# Designing a minibinder for L-threonylcarbamoyladenylate synthase

The surface this binder covers is a pair of short helices and the loop between them, where nonpolar side chains lie between acidic residues at one end and a lysine at the other. It belongs to L-threonylcarbamoyladenylate synthase from Bacteroidota, and the binder is a helical protein of 94 residues.

Target sequence: MKEIEILNNGGIILYPTDTIWGLGCDATNIKAIEKIISLKGRDSSKNLIILVSDIEMLENYIEFLPPQALTLLKQYETPLTIIYPKSKNLPSILSQDQSIGIRIPKHAYCQELIRNLKRPIVSTSANISKEPSPKSFKEISMEIKNGVDFIAEVEQEKESSQASSIFKITLEGETIQIR

Starting binder: GPSETDRRIAEIYARNVARGFDEERYREELEENVEDGELVDDMVEAVREGLEAGFDVKEAFHLVLAVLMERAGITMEEAKELKELYKKRLRELQ

Modelled complex:
């Protein structure tokens, strides 16, 4: 896949997900993350999550898998993001308060990317900071399209699906629905 | 820290994983070590539902820990200790 060559070299991609089109990079590559933040504009680091392929991979990037996370993963067939209280093996720019949002996408293209890269992929909305999130590939600005190193050639005619549910799990074990 | 009963629950699960999952054997071993029959029912049901949802048997142990947090009041730190005990025991059995 061309995307894997781009990601391995610290490039950024514009790609479809199980929610909306996103900007992505190798989540372990600090310079690539900075490229996304620079493209989106100041203070956009707060909106970065990572995508992982499965629970085994998830456990590599959090200090401890809260038991309640599996309960949520069991219950939800629709897109689910969980904010975990203590990340590991990730650049601090992604987890400045030690927490990290993670999704396991039920989406064939994302799964192919993650499994071939073998590392987490950053996901954030494909818009300049403080502008509306695009609902489709067509709505993505030319500034974004011109600012990435690769645009995925699949699903460009697909409209966005539902937004993810978001839950936070605290260090104390509380589960809080955010969205 | 985790009670002796909680530690036995983790060890019973490790044995069940190592020998291949058998729901009836798992339930019987829990019943021999856990006085609260409703807790046993909840743990067995959580594993069954997790396997039906597509989790493998090792992943489903987290659902047992979630039941213990909700019903038996173990803390997140105690759940972490039980997970480490389970992993240690599973390694010893394999």
């Amino acid at each position: 896949m061309k995307e894997i060559e781009i990601l391995n070299n610290g490039g950024i991609i514009l790609y479809p997900t199980d929610t909306i089109w996103g900007l992505g990079c190798d989540a372990t590559n600090i310079k690539a993350i900075e490229k996304i933040i620079s493209l989106k504009g100041r203070d956009s680091s707060k909106n970065l999550i990572i995508l992982v392929s499965d629970i085994e991979m998830l456990e590599n990037y959090i200090e401890f898998l809260p038991p309640q996370a599996l309960t949520l993963l069991k219950q939800y067939e629709t897109p689910l993001t969980i904010i975990y209280p203590k990340s590991k093996n990730l650049p601090s720019i992604l987890s400045q308060d030690q927490s990290i949002g993670i999704r396991i996408p039920k989406h064939a293209y994302c799964q192919e990317l993650i499994r071939n890269l073998k590392r987490p992929i950053v996901s954030t909305s494909a818009n300049i900071s403080k502008e509306p999130s695009p609902k489709s590939f067509k709505e993505i600005s030319m500034e974004i399209k011109n600012g990435v190193d690769f645009i995925a050639e699949v699903e460009q005619e697909k409209e966005s699906s539902q937004a993810s549910s978001i839950f936070k799990i605290t260090l104390e074990g509380e589960t809080i629905q955010i969205r | 820290g985790p009670s002796e009963t909680d530690r036995r629950i983790a060890e019973i699960y490790a044995r069940n994983v190592a020998r291949g999952f058998d729901e009836e054997r798992y339930r019987e071993e829990l019943e021999e070590n856990v006085e609260d029959g409703e807790l046993v029912d909840d743990m067995v049901e959580a594993v069954r539902e997790g396997l039906e949802a597509g989790f493998d048997v090792k992943e489903a142990f987290h659902l047992v820990l979630a039941v213990l947090m909700e019903r038996a009041g173990i803390t997140m730190e105690e759940a972490k200790e039980l997970k480490e005990l389970y992993k240690k025991r599973l390694r010893e059995l394999q």

All structures and changes in binding described here are a computer model's predictions, and none is measured.

At the start, the binder's helix 3 offers E49 for a salt bridge with target K74, and F55, in the following loop, rests on target I55, L70, L73 and K74. Helix 4 runs across target I55, L65, P67, Q68, L70 and K74. Helix 5 covers target F64 and P66, and its K83 pairs with target E59. Each step mutates the working design, the best one so far, and is compared with it.

## A53W, F55Y, L63S and M76I

What happens when these four mutations enter the starting binder together?

Predicted affinity decreases sharply, and the model cannot place the binder with confidence. Binder F55 and L63 had shared target L70 and K74, A53 had grazed K74, and M76 had covered target F64 and P66. Serine at 63 may remove needed nonpolar surface, or tryptophan at 53 may crowd the lysine, but the effects cannot be separated.

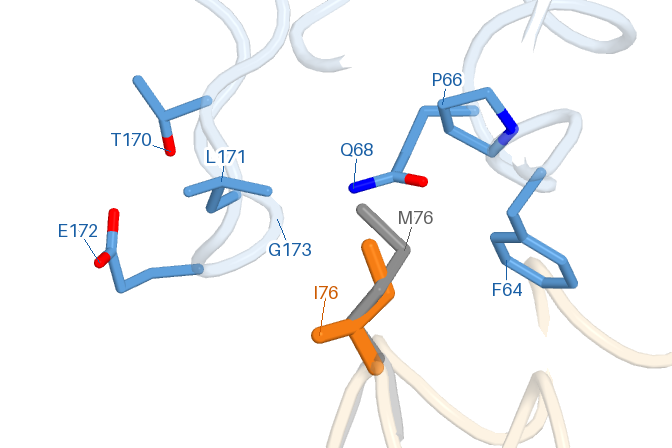
M76I near target F64, P66 and G173, with the variant laid onto the earlier pose; the old side chain is gray, the new one orange and the target's residues blue. In every panel, a dashed line is a polar contact in that particular model; only those that persist from model to model count as bonds in the text.

## E59H

How does histidine fare in place of the glutamate in the binder's helix 4?

It is predicted to improve binding, and this variant becomes the working design. The glutamate lay against target I55. Histidine keeps that contact, adds target E56 and forms a hydrogen bond with target E59, while binder H62 gains contact with target P67. The likely benefit is that a hydrogen-bond donor replaces a negative charge beside acidic target residues.

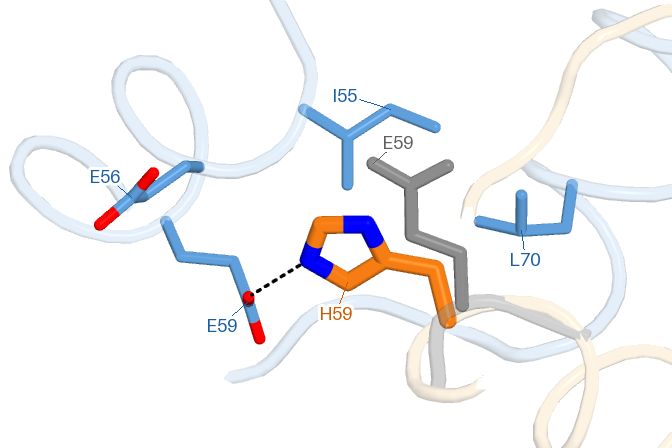
E59H with target I55, E56, E59 and L70.

## A79D

What does aspartate do at position 79 in helix 5?

The predicted effect is strongly negative, with no reliable pose. The alanine only brushed target F64 and P67. Even a lightly touching position can be restrictive: a carboxylate here would probably lose water against those nonpolar rings without finding a partner.

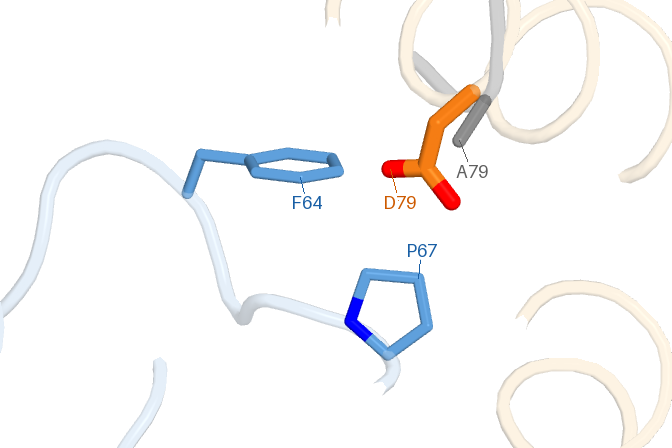
A79D beside target F64 and P67, with the variant laid onto the earlier pose.

## A53Q, F55L and L65N

How does the binder respond to glutamine at 53, leucine at 55 and asparagine at 65?

It comes out far behind in the prediction, and its placement becomes uncertain. Binder A53 and F55 had been beside target K74, and binder L65 had rested on target P67. An amide is a plausible mismatch for the proline ring, though either other mutation could contribute.

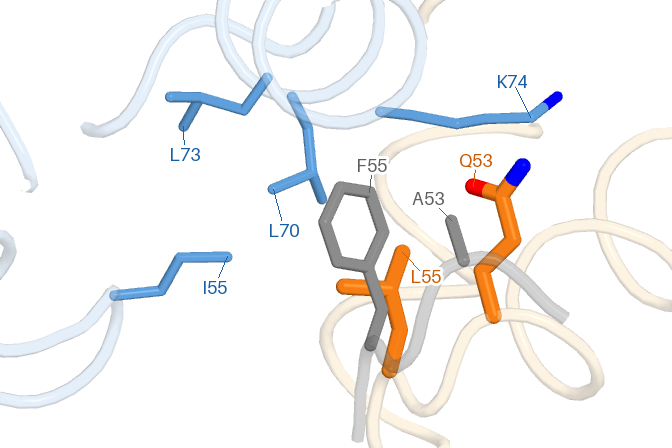
F55L and A53Q with target I55, L70, L73 and K74.

## E28R, F55I and L85I

What follows from isoleucine at 55 and 85, together with arginine at 28?

Predicted affinity increases, and all three mutations are carried forward. Positions 28 and 85, in helices 2 and 5, make no lasting contact with the target before or after. The loop isoleucine keeps target L70 and K74 but loses target I55 and L73. Meanwhile, binder A53 settles against target K74, and binder M76 reaches target P67. The branched side chain may let its neighbours sit closer, but the distant mutations could also matter.

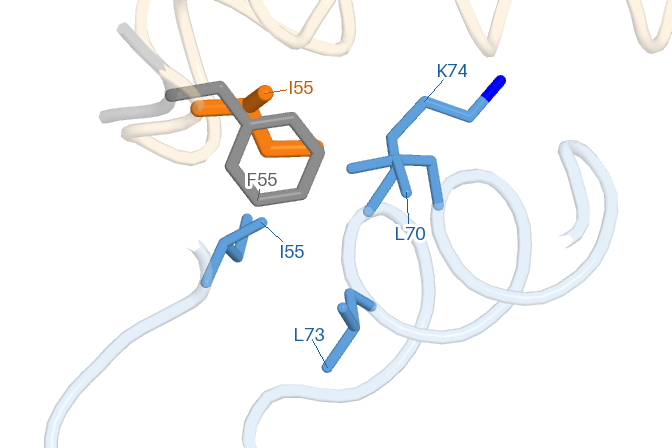
F55I with target I55, L70, L73 and K74.

## A46L, E49Q, A66K and M76Q

Where does this set, spread over three helices, leave the design?

It is predicted to impair binding severely, and no dependable complex emerges. Binder A46 had been at the edge of target K74, whose salt bridge needs the charge that E49Q removes. A66K and M76Q put polar groups where the binder had covered target P67, F64 and P66. Any of these changes could be costly.

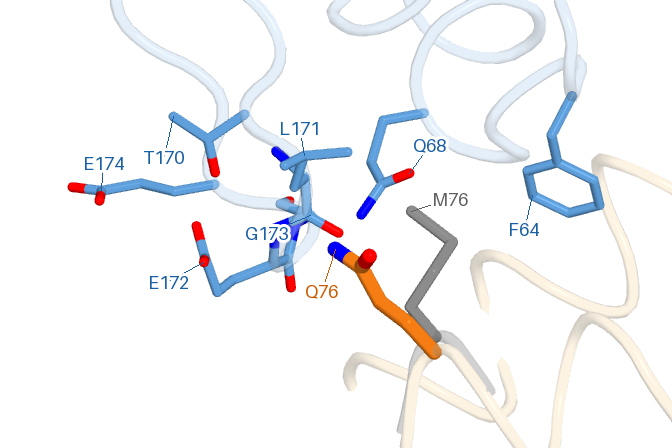
M76Q near target F64, Q68 and G173, with the variant laid onto the earlier pose.

## L63F, L65M, M69K and A79N

What comes of three mutations in helix 4 and one in helix 5?

Predicted affinity falls steeply, and the binder shifts on the target. Residue 63 leaves target L70 and K74 for P67. Residues 65, 69 and 79 all lose target P67, and 69 also gives up Q68, merely grazing target L171.

New contacts form, from binder H59 to target L70, H62 to target E59 and M76 to target K86. However, binder E49 and A53 lose their salt bridge and packing with target K74, and H59 loses its hydrogen bond. The new arrangement appears to be a poor substitute.

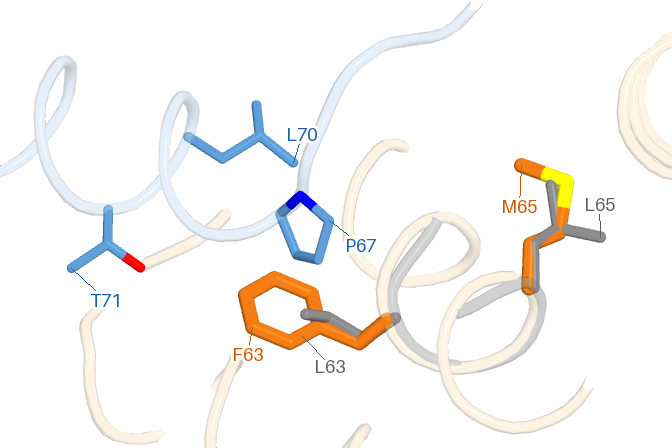
L63F and L65M with target P67, L70 and T71, with the old binder laid onto the new pose.

## A53E, H59F, H62Y and K80Y

How do three aromatic substitutions and a new glutamate perform?

The variant finishes far behind in the prediction, without a convincing pose. Binder A53 had touched target K74, H62 had covered target L65, P67 and L70, and K80 had lain along target F64. Phenylalanine cannot make H59's hydrogen bond to target E59, and the larger rings may crowd the interface.

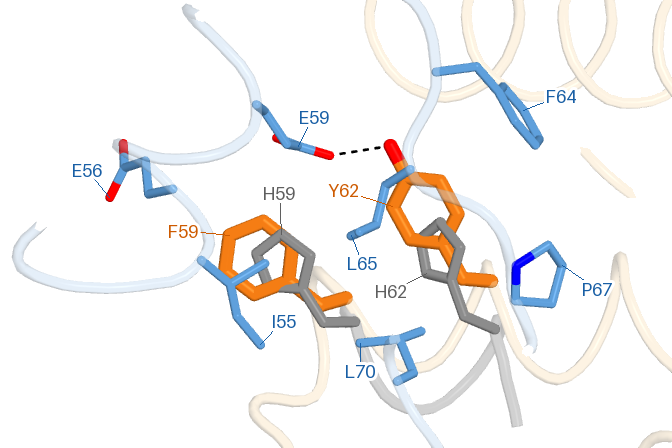
H62Y and H59F with target I55, E56, E59, L65, P67 and L70.

## V40A, D42A, H62G and K83D

What is the result of two alanines in helix 3, glycine at 62 and aspartate at 83?

The predicted effect is positive, and the working design takes all four. Positions 40 and 42 stay clear of the target. Glycine gives up the histidine's packing on target L65, P67 and L70, only skimming the last two, and binder M76 loses target P67.

Residue 83 trades its salt bridge with target E59 for contact with target F64, and binder K87, a helical turn along, takes over the bridge. Removing bulk at 62 may let the helices settle differently, but the contacts do not clearly explain the gain.

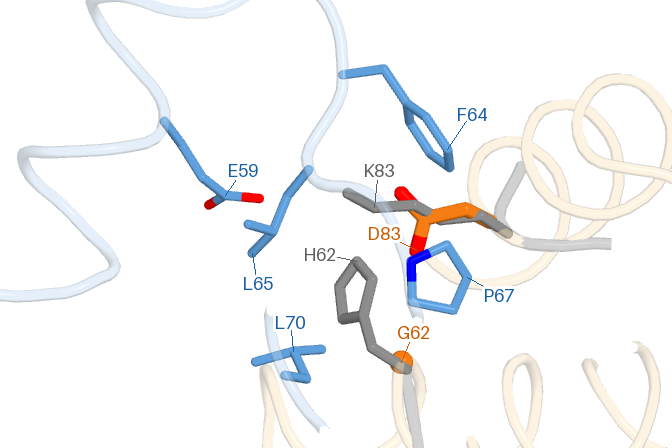
H62G and K83D with target E59, F64, L65, P67 and L70.

## R28E, D41E, M76P and D83Q

What happens with proline at 76, glutamine at 83 and glutamate at 28 and 41?

This combination is predicted to impair binding. Positions 28 and 41 remain off the interface, and residue 83 still meets target F64. The clearest change is at 76: methionine had spanned target F64, P66 and G173, whereas proline only grazes E172 and G173. Its short ring probably leaves the nonpolar patch less well covered.

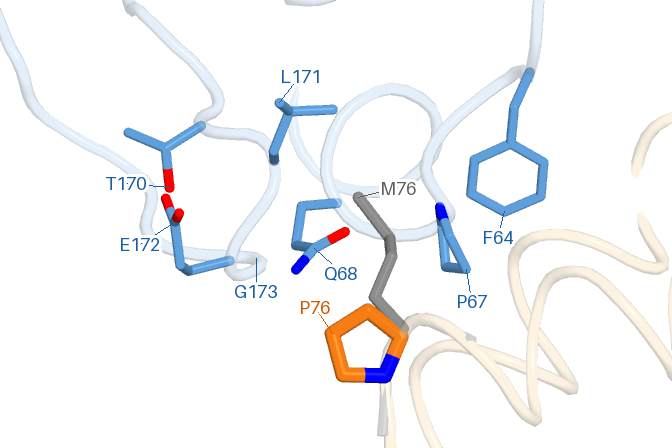
M76P with target F64, P67, E172 and G173.

## E49Q, L65A and D83S

How does the design take a neutral residue at 49 and smaller ones at 65 and 83?

Predicted affinity decreases greatly. Glutamine still lies against target K74, but a hydrogen bond replaces the salt bridge. Alanine keeps touching target P67, serine hardly reaches target F64, and binder M76 moves from target P66 to L171. The lost charge pairing and thinner packing may both count.

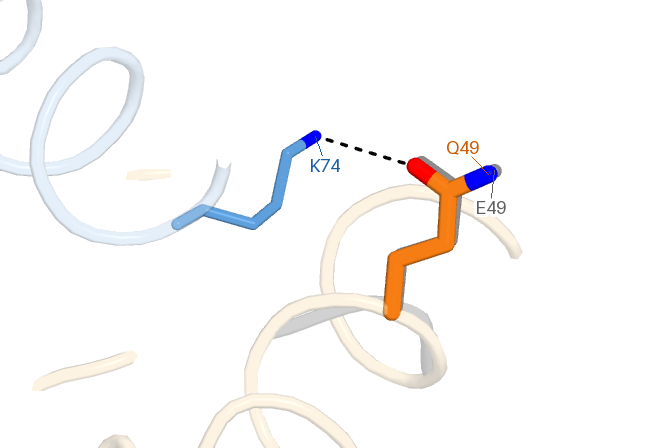
E49Q with target K74.

## L63A, A66G and K80D

What does shortening these three side chains do?

The predicted effect is heavily negative, and the model finds no trustworthy arrangement. Binder L63 had covered target L70 and K74, A66 had met target P67, and the stem of K80 had lain on target F64. Each mutation strips away nonpolar surface, and glycine may also loosen helix 4.

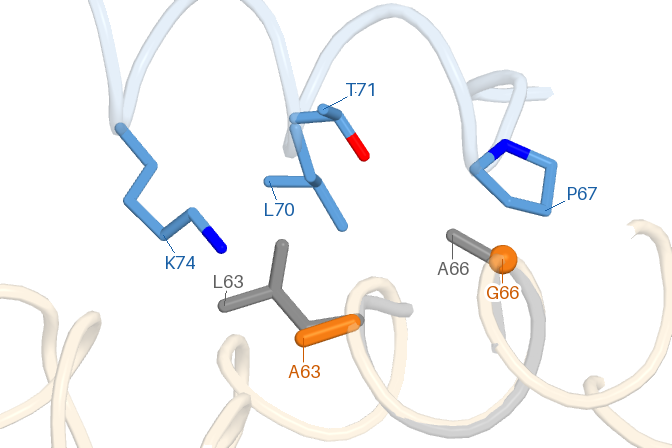
L63A and A66G with target P67, L70, T71 and K74, with the variant laid onto the earlier pose.

## A66S, M69R, M76A and D83S

What if the methionines at 69 and 76 become arginine and alanine, with serine at 66 and 83?

Predicted binding suffers greatly, and the pose is left in doubt. Together, the original residues had covered target F64, P66, P67, Q68 and G173. Smaller or more polar replacements probably suit this largely nonpolar stretch poorly, though no single one can be blamed.

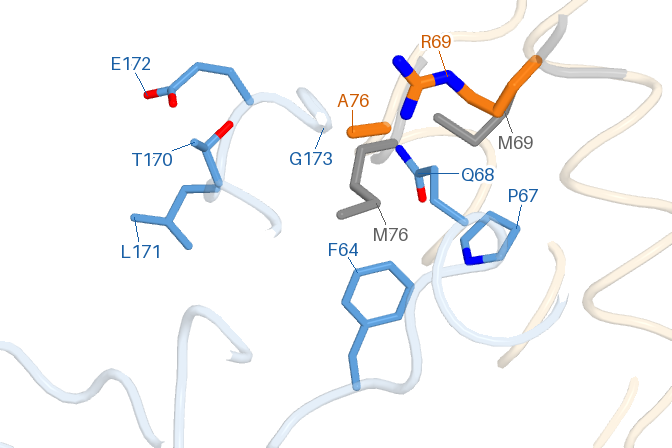
M76A and M69R with target F64, P67, Q68 and G173.

## M69K

What does lysine at 69 do by itself?

It comes out behind in the prediction. Methionine touched both target P67 and Q68, while lysine keeps only Q68. Binder D83 also ends up near target E59, bringing like charges together. The two side chains have similar reach, so the proline ring seems to favor methionine's uncharged end.

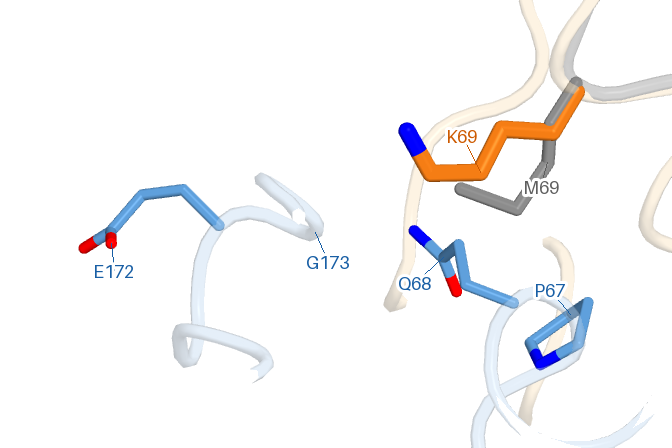
M69K with target P67, Q68, E172 and G173.

## A46N, A53P, L65F and M69S

How do these paired mutations in helices 3 and 4 turn out?

They are predicted to impair binding substantially. Asparagine at 46 gains a hydrogen bond to target K74, and phenylalanine at 65 stays on target P67. However, proline at 53 slips to the fringe of K74, and serine at 69 loses both P67 and Q68. The new bond apparently cannot offset the lost packing, and proline may also distort helix 3.

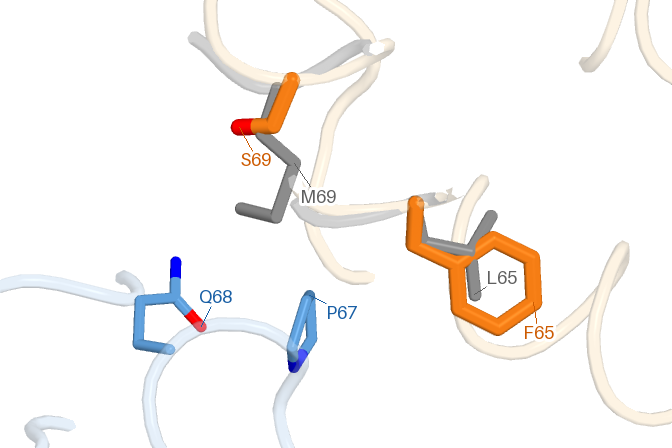
M69S and L65F with target P67 and Q68.

## E49D, H59Q, G62R and K87S

What results from arginine at 62, alongside aspartate at 49, glutamine at 59 and serine at 87?

Predicted affinity drops a long way. Unlike the glycine, arginine packs against target L65 and L70 and forms a salt bridge with target E59. But serine at 87 loses its own bridge to that residue, and glutamine at 59 keeps only target I55, dropping E56 and the hydrogen bond. The shorter acid at 49 scarcely reaches target K74.

Binder A53, I55 and D83 also lose their packing on target K74, I55 and F64, respectively, while M76 gains target L171. One well-connected residue seems unable to repay losses across the interface.

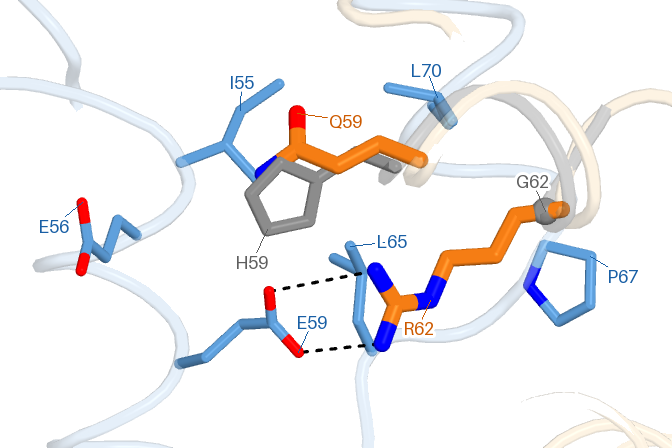
H59Q and G62R with target I55, E56, E59, L65, P67 and L70.

## The resulting design

The best design overall is the working design from step 9, which carries E28R, V40A, D42A, F55I, E59H, H62G, K83D and L85I. It comes out far ahead of the start in the prediction, and its interface is modelled with confidence.

Final binder: GPSETDRRIAEIYARNVARGFDEERYRRELEENVEDGELADAMVEAVREGLEAGIDVKHAFGLVLAVLMERAGITMEEAKELDEIYKKRLRELQ

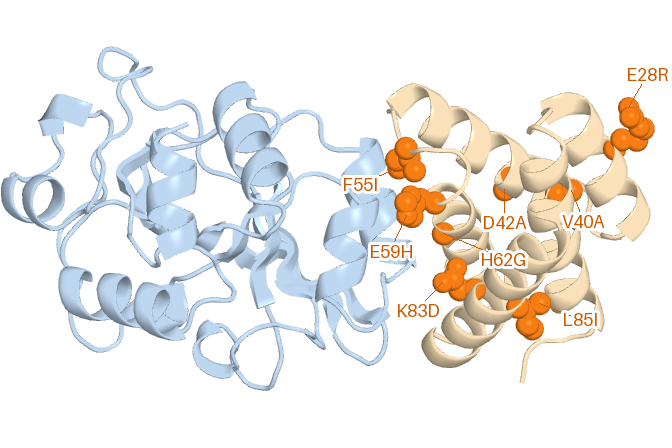
The whole final complex, with the target pale blue, the binder pale orange and the side chains that differ from the start as orange spheres.

## What this target wants from a binder

The predictions favor a nonpolar centre with complementary polar groups at its edges. Single mutations give the firmest evidence: histidine over glutamate at binder position 59, methionine over lysine at 69, and alanine over aspartate at 79. The other preferences are inferred from grouped mutations.

Around target L70 and K74, the favored binder has aliphatic I55 and L63, a small A53, and E49, whose charge and length suit a salt bridge with the lysine. Over target F64, P66 and P67, it has nonpolar L65, A66, M69 and M76, with K80 and D83 lying against the phenylalanine. At target E59, it supplies a hydrogen bond from H59 and a positive charge from K87, while position 62 can be as small as glycine.

The predictions argue against placing charged groups on target P67, shrinking binder L63 or the methionines at 69 and 76, and trading established packing for an extra polar contact.